Nanobody design against a cupin type-1 domain-containing protein

The target is a cupin type-1 domain-containing protein from unclassified Nitrososphaerota.

Target sequence: MAGRGASQRARPEYFTGRVRLVEAARAGRGEATRVFDVRFYAGARTKLHSHTGPQVLVATAGSGSLVTYRRAGSRIVRVSRTRLSPGTAAYIPAGQLHTHGSTSAARMFSHIAVNLPARAGRESEAAWYDSDLSTYATRI

Starting nanobody, numbered sequentially along its chain: QVQLVESGGGLVQPGGRLRLSCAASGFTGPIDSMQWYRQSPGTERELVAAINLEIGRTDYGDSVKGRFTISRDNAKTTVYLEMNSLKPEDTATYYCSAKVLDNEYWGRGTQVTVSS

A model of the two together, with the target as the first chain:
Amino acid sequence: MAGRGASQRARPEYFTGRVRLVEAARAGRGEATRVFDVRFYAGARTKLHSHTGPQVLVATAGSGSLVTYRRAGSRIVRVSRTRLSPGTAAYIPAGQLHTHGSTSAARMFSHIAVNLPARAGRESEAAWYDSDLSTYATRI
Amino acid sequence: QVQLVESGGGLVQPGGRLRLSCAASGFTGPIDSMQWYRQSPGTERELVAAINLEIGRTDYGDSVKGRFTISRDNAKTTVYLEMNSLKPEDTATYYCSAKVLDNEYWGRGTQVTVSS
């Protein structure tokens, strides 16, 4: 059951279109787990990034995909692609380079994100890849 | 208020070309995506093409891939549908739509008829 957190617009520099985030639940005081209800509008996707803690995505509506990558020398190469339909879940390990979002320019995608704590119980933080943020988002 | 106006429809012979335009006006904020749909009598409306206005990512219906191209102007308020190698089965009313967050807006449509 999602909480009544304030609706937040995602930072435009990190996405290929509009994304709404609402914090759905937060762990108790002193705990770093955060839960978001995330909606990608009209084909939007994240740009290439990783999190310092693990993340679980649970698809709730629309059609999405998760695409993962690894570094190979100076190149970034695709490792996997997973379709996200409502009810499916994906586990993203800490440090895993990835993009996710809608699979269609015409359609939305929404999911719950559970951001698990990073090392030493710190809150998970995103690290965004600067060198070609939008190119990887188009690989559905 | 908010308007989507299609133009460029008409009668064309098989193998011919047409270019449709859809001009958006009256929107107070950015449009997330624009789409072309079509519907012929006795059929369900089908997606022809879509474009994400932020980065220009496109999608196409299977029956038009390789023949149709969707594009946008620099102002991101007009989209085009370049239709090549037209076939009689492309005959339909073509509708433009625009999505702004959870809302979808529709034009009145423009008729395309492909016939000898």

Every structure and binding outcome here is a computational prediction, not a measurement.

Round 1 makes the swap E54A in the binder's CDR2, and the modelled interface deteriorates sharply. E54 rests against target T16; with alanine, the binder cannot be placed reliably. That modest contact does not readily explain so large a loss.

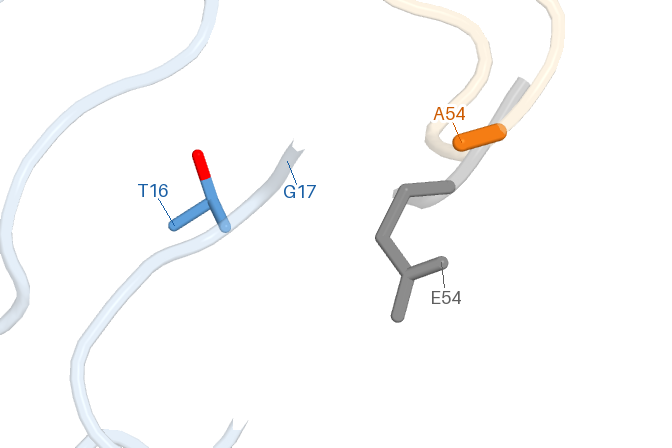
E54A beside target T16 and G17, with the old side chain gray, the new one orange and target residues blue. Dashes in these pictures mark polar contacts in a single prediction; some don't hold up in repeat predictions, and the text doesn't count them.

Round 2 tries D32E in CDR1, and the modelled interface deteriorates severely. D32 forms a salt bridge with target R18 and touches target A42. Glutamate keeps the charge but yields no dependable binding mode, suggesting that side-chain length matters here.

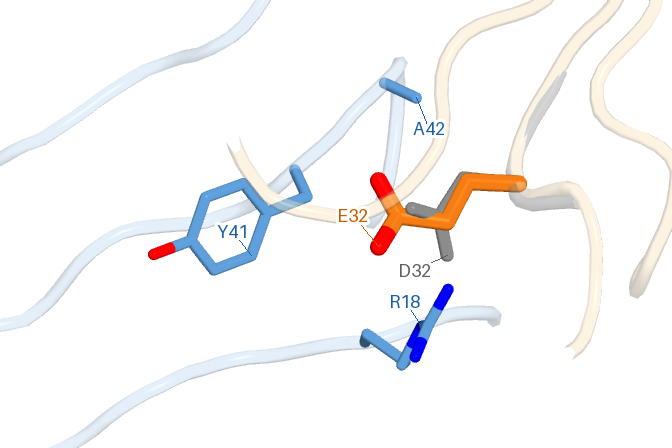
D32E overlaid on the earlier pose, near target R18, Y41 and A42.

With R57Y in CDR2 and L101F in CDR3, the modelled interface deteriorates in round 3. R57 hydrogen-bonds to the backbone of target G43, S102 and T103 and lies against T103, S104 and I140, whereas tyrosine only grazes target A105. F101 keeps leucine's contacts with target R18 and Y41. Losing arginine's hydrogen bonds is the likelier cause, though the swaps come together.

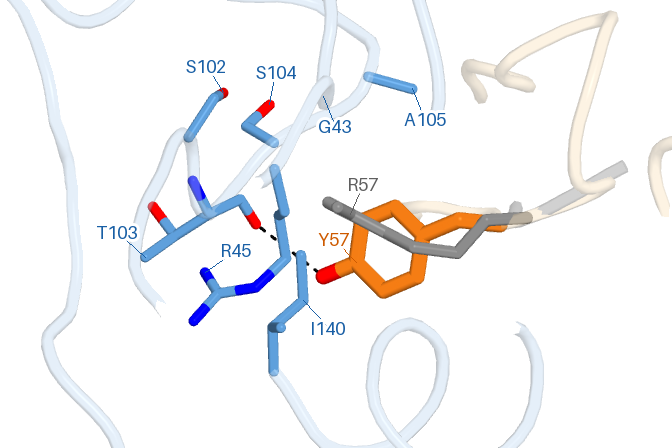
R57Y among target G43, S102, T103, S104, A105 and I140.

Round 4 introduces N52A in CDR2, and the modelled interface improves. Asparagine's hydrogen bond to the backbone of target T16 gives way to alanine packing against target A42 and A105, so a small nonpolar group may suit this spot. Binder I55 shifts from target T16 to G43, and binder D102 gains a hydrogen bond to target Y41, while binder R57 loses its bond to G43. This design becomes the current lead.

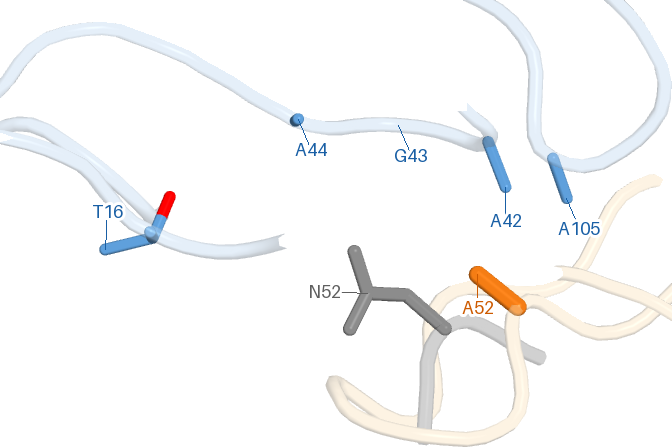
N52A with target T16, A42 and A105.

Round 5 adds K99L and L101F in CDR3, leaving the modelled interface essentially unchanged. K99 hydrogen-bonds to the backbone of target A106, which leucine merely brushes, while F101 reaches target R20 as well as R18 and Y41. The lysine's bond appears dispensable in this pairing, but neither swap is kept.

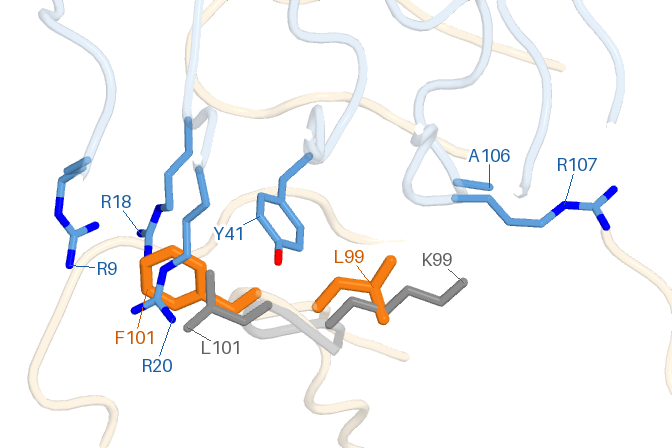
K99L and L101F near target R18, R20, Y41 and A106.

L101F stands alone in round 6, and the modelled interface holds about steady. The ring again adds target R20 to leucine's contacts, with no evident benefit from the extra surface. The current lead keeps L101.

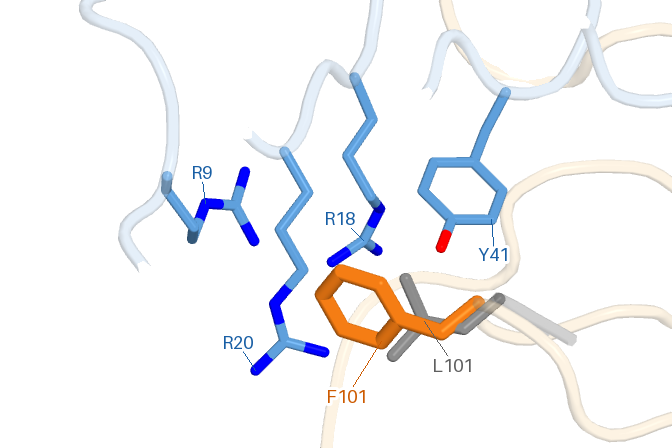
L101F beside target R18, R20 and Y41.

In round 7, D102N in CDR3 makes the modelled interface deteriorate. D102 forms a salt bridge with target R39 and both touches and hydrogen-bonds to target Y41. Asparagine retains only a hydrogen bond to R39. Since the side chains are similar in size, the negative charge probably matters.

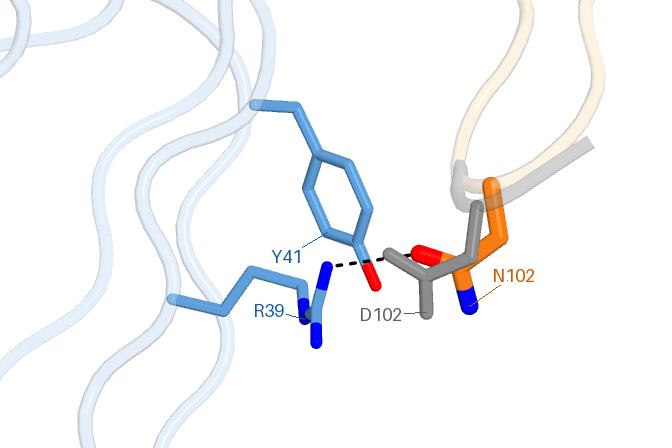
D102N facing target R39 and Y41.

Round 8 combines D32E with D59V in CDR2, and the modelled interface deteriorates steeply. In the current lead, D32 pairs with target R18 and D59 hydrogen-bonds to the backbone of target A105. Valine's side chain cannot make that bond, and no credible pose emerges. D32E was already damaging alone, so valine's share is unclear.

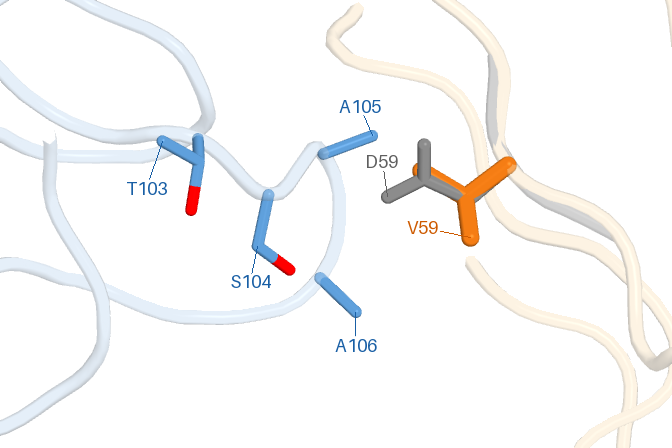
D59V overlaid on the earlier pose, along target T103 to A106.

D59T and D102I follow in round 9, where the modelled interface deteriorates greatly. The swaps remove the aspartates that engage the target's A105 backbone and its R39 and Y41, and the binder's placement becomes uncertain. Isoleucine cannot form a salt bridge, but threonine may contribute to the loss too.

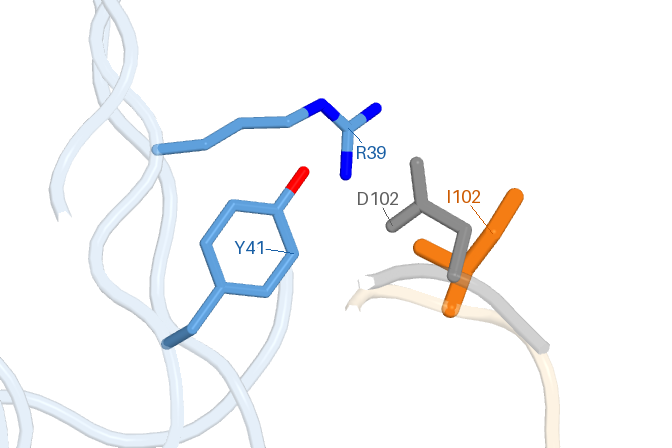
D102I overlaid on the earlier pose, beside target R39 and Y41.

Round 10 tests A52R, and the modelled interface deteriorates drastically. A52 sits against target A42 and A105, where a long, charged side chain probably has no room. The variant has no convincing docked position.

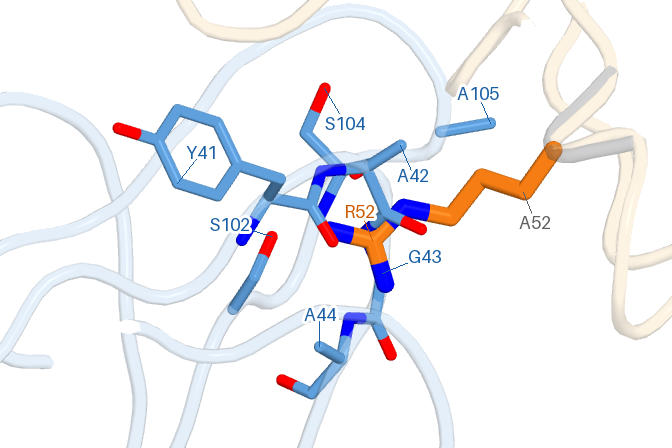
A52R overlaid on the earlier pose, near target A42, G43 and A105.

S33R in CDR1 brings a large deterioration of the modelled interface in round 11. S33 hydrogen-bonds to the backbone of target A105, while the arginine variant cannot be placed with confidence. Its bulk plausibly prevents a close approach to that loop.

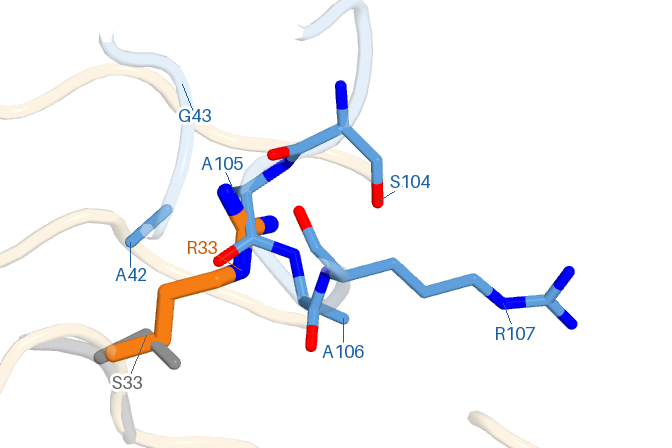
S33R overlaid on the earlier pose, near target A42, A105 and A106.

Round 12 pairs R57N with D59Y, and the modelled interface deteriorates heavily. The current lead's hydrogen bonds from R57 to the backbone of target S102 and T103, and from D59 to that of target A105, disappear. N57 only skims target G43 and A105, and Y59 target S104 and A105. Either loss could loosen the hold on this loop.

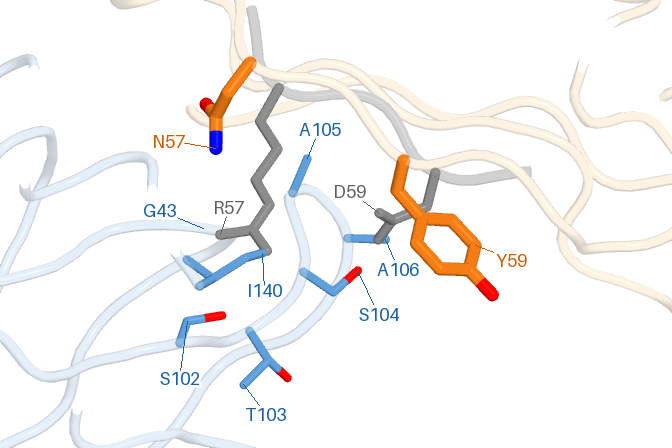
R57N and D59Y with target G43 and S102 to A106.

With A50W in CDR2, the modelled interface deteriorates sharply in round 13. A50 nestles against target A105 and A106, and tryptophan leaves no reliable pose. Its large ring system probably cannot fit between such closely spaced surfaces.

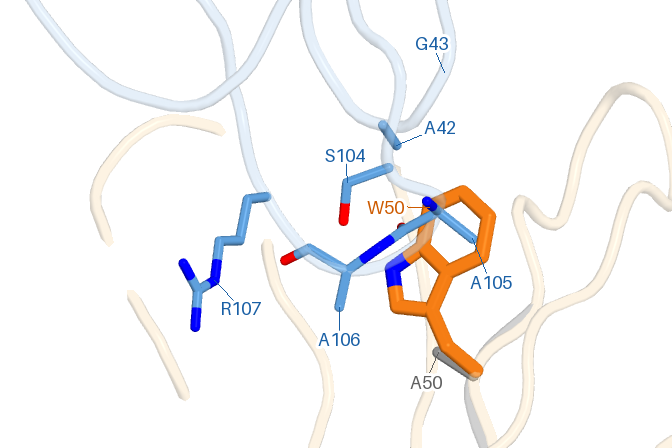
A50W overlaid on the earlier pose, beside target A105 and A106.

Round 14 combines I55S in CDR2 with K99L, and the modelled interface improves. I55's packing against target G43 becomes a light touch of serine on target T16. L99 gives up lysine's bond to target A106 and just brushes target A42 and A106. Binder framework residue L47 regains contact with A106, while binder D102 loses target Y41 and binder A52 loses target A42. These contacts do not explain the gain, and neither swap is tested alone. Both join N52A in the current lead.

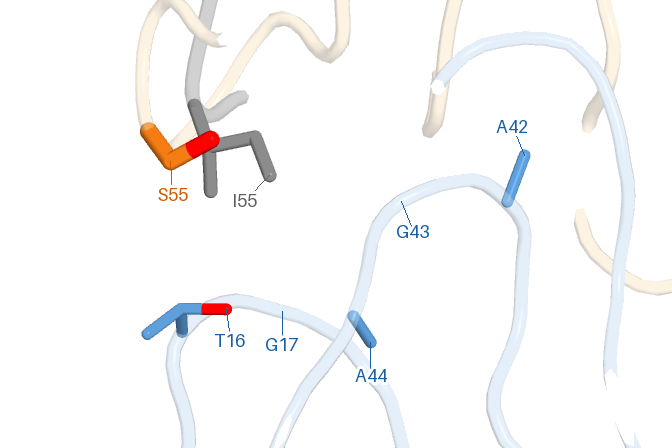
I55S near target T16, A42 and G43.

Round 15 makes P30S in CDR1 together with L101F, and the modelled interface deteriorates. S30 keeps proline's backbone hydrogen bond to target R18 and bonds to it further, while F101 adds target R20, so the contacts do not account for the decline. Proline's rigidity may help shape CDR1, although L101F was neutral only in an earlier lead.

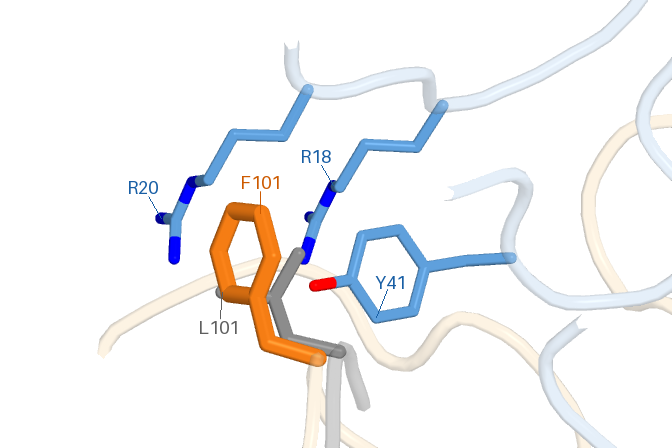
L101F with target R18, R20 and Y41.

Under A50N and L101T in round 16, the modelled interface deteriorates severely. A50 meets target A105 and A106, and L101 lies against target R18 and Y41; with polar replacements, no trustworthy pose remains. Disrupted nonpolar packing at either site could be responsible.

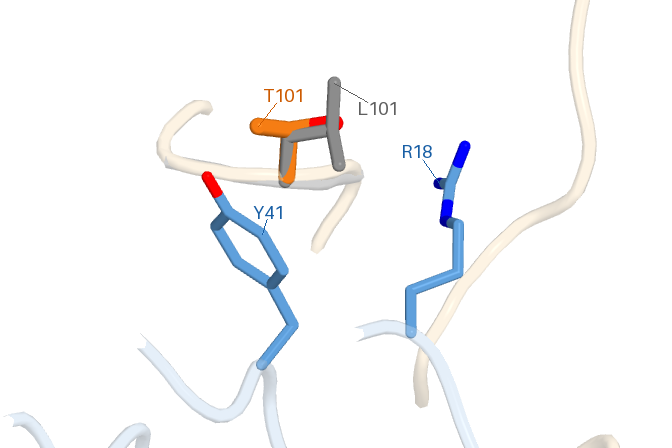
L101T overlaid on the earlier pose, beside target R18 and Y41.

The best design overall is the round 14 lead, carrying N52A, I55S and K99L. Its modelled interface improves greatly on the start and is predicted with moderate confidence.

Final sequence: QVQLVESGGGLVQPGGRLRLSCAASGFTGPIDSMQWYRQSPGTERELVAAIALESGRTDYGDSVKGRFTISRDNAKTTVYLEMNSLKPEDTATYYCSALVLDNEYWGRGTQVTVSS

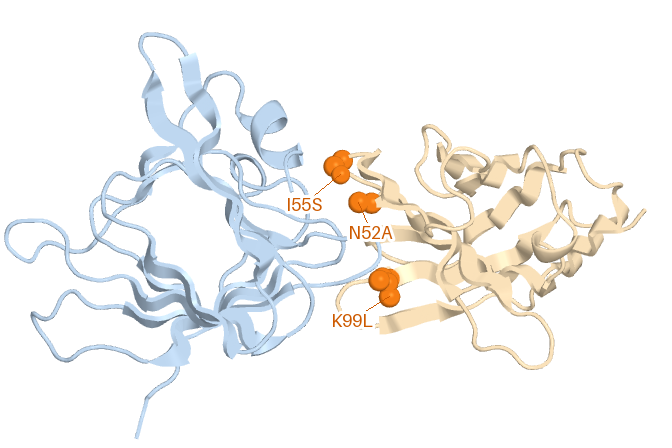
The whole final complex, with the target pale blue, the binder pale orange and side chains that differ from the start as orange spheres.

The predictions favor a binder that fits closely around the target loop from T103 to A106. That means alanines at binder positions 50 and 52, Q35 and L47 against target A106, and S33, R57 and D59 hydrogen-bonding to the loop's backbone. They also favor aspartates at binder positions 32 and 102, opposite target R18 and R39, and a hydrophobic side chain at 101 against target R18 and Y41, where leucine suffices. Binder P30 and E54 are worth keeping, as is the S55 and L99 pair. The predictions disfavor bulky side chains at binder positions 33, 50 and 52, a longer acid at 32, loss of charge at 102, and swaps that give up the backbone bonds made by R57 and D59.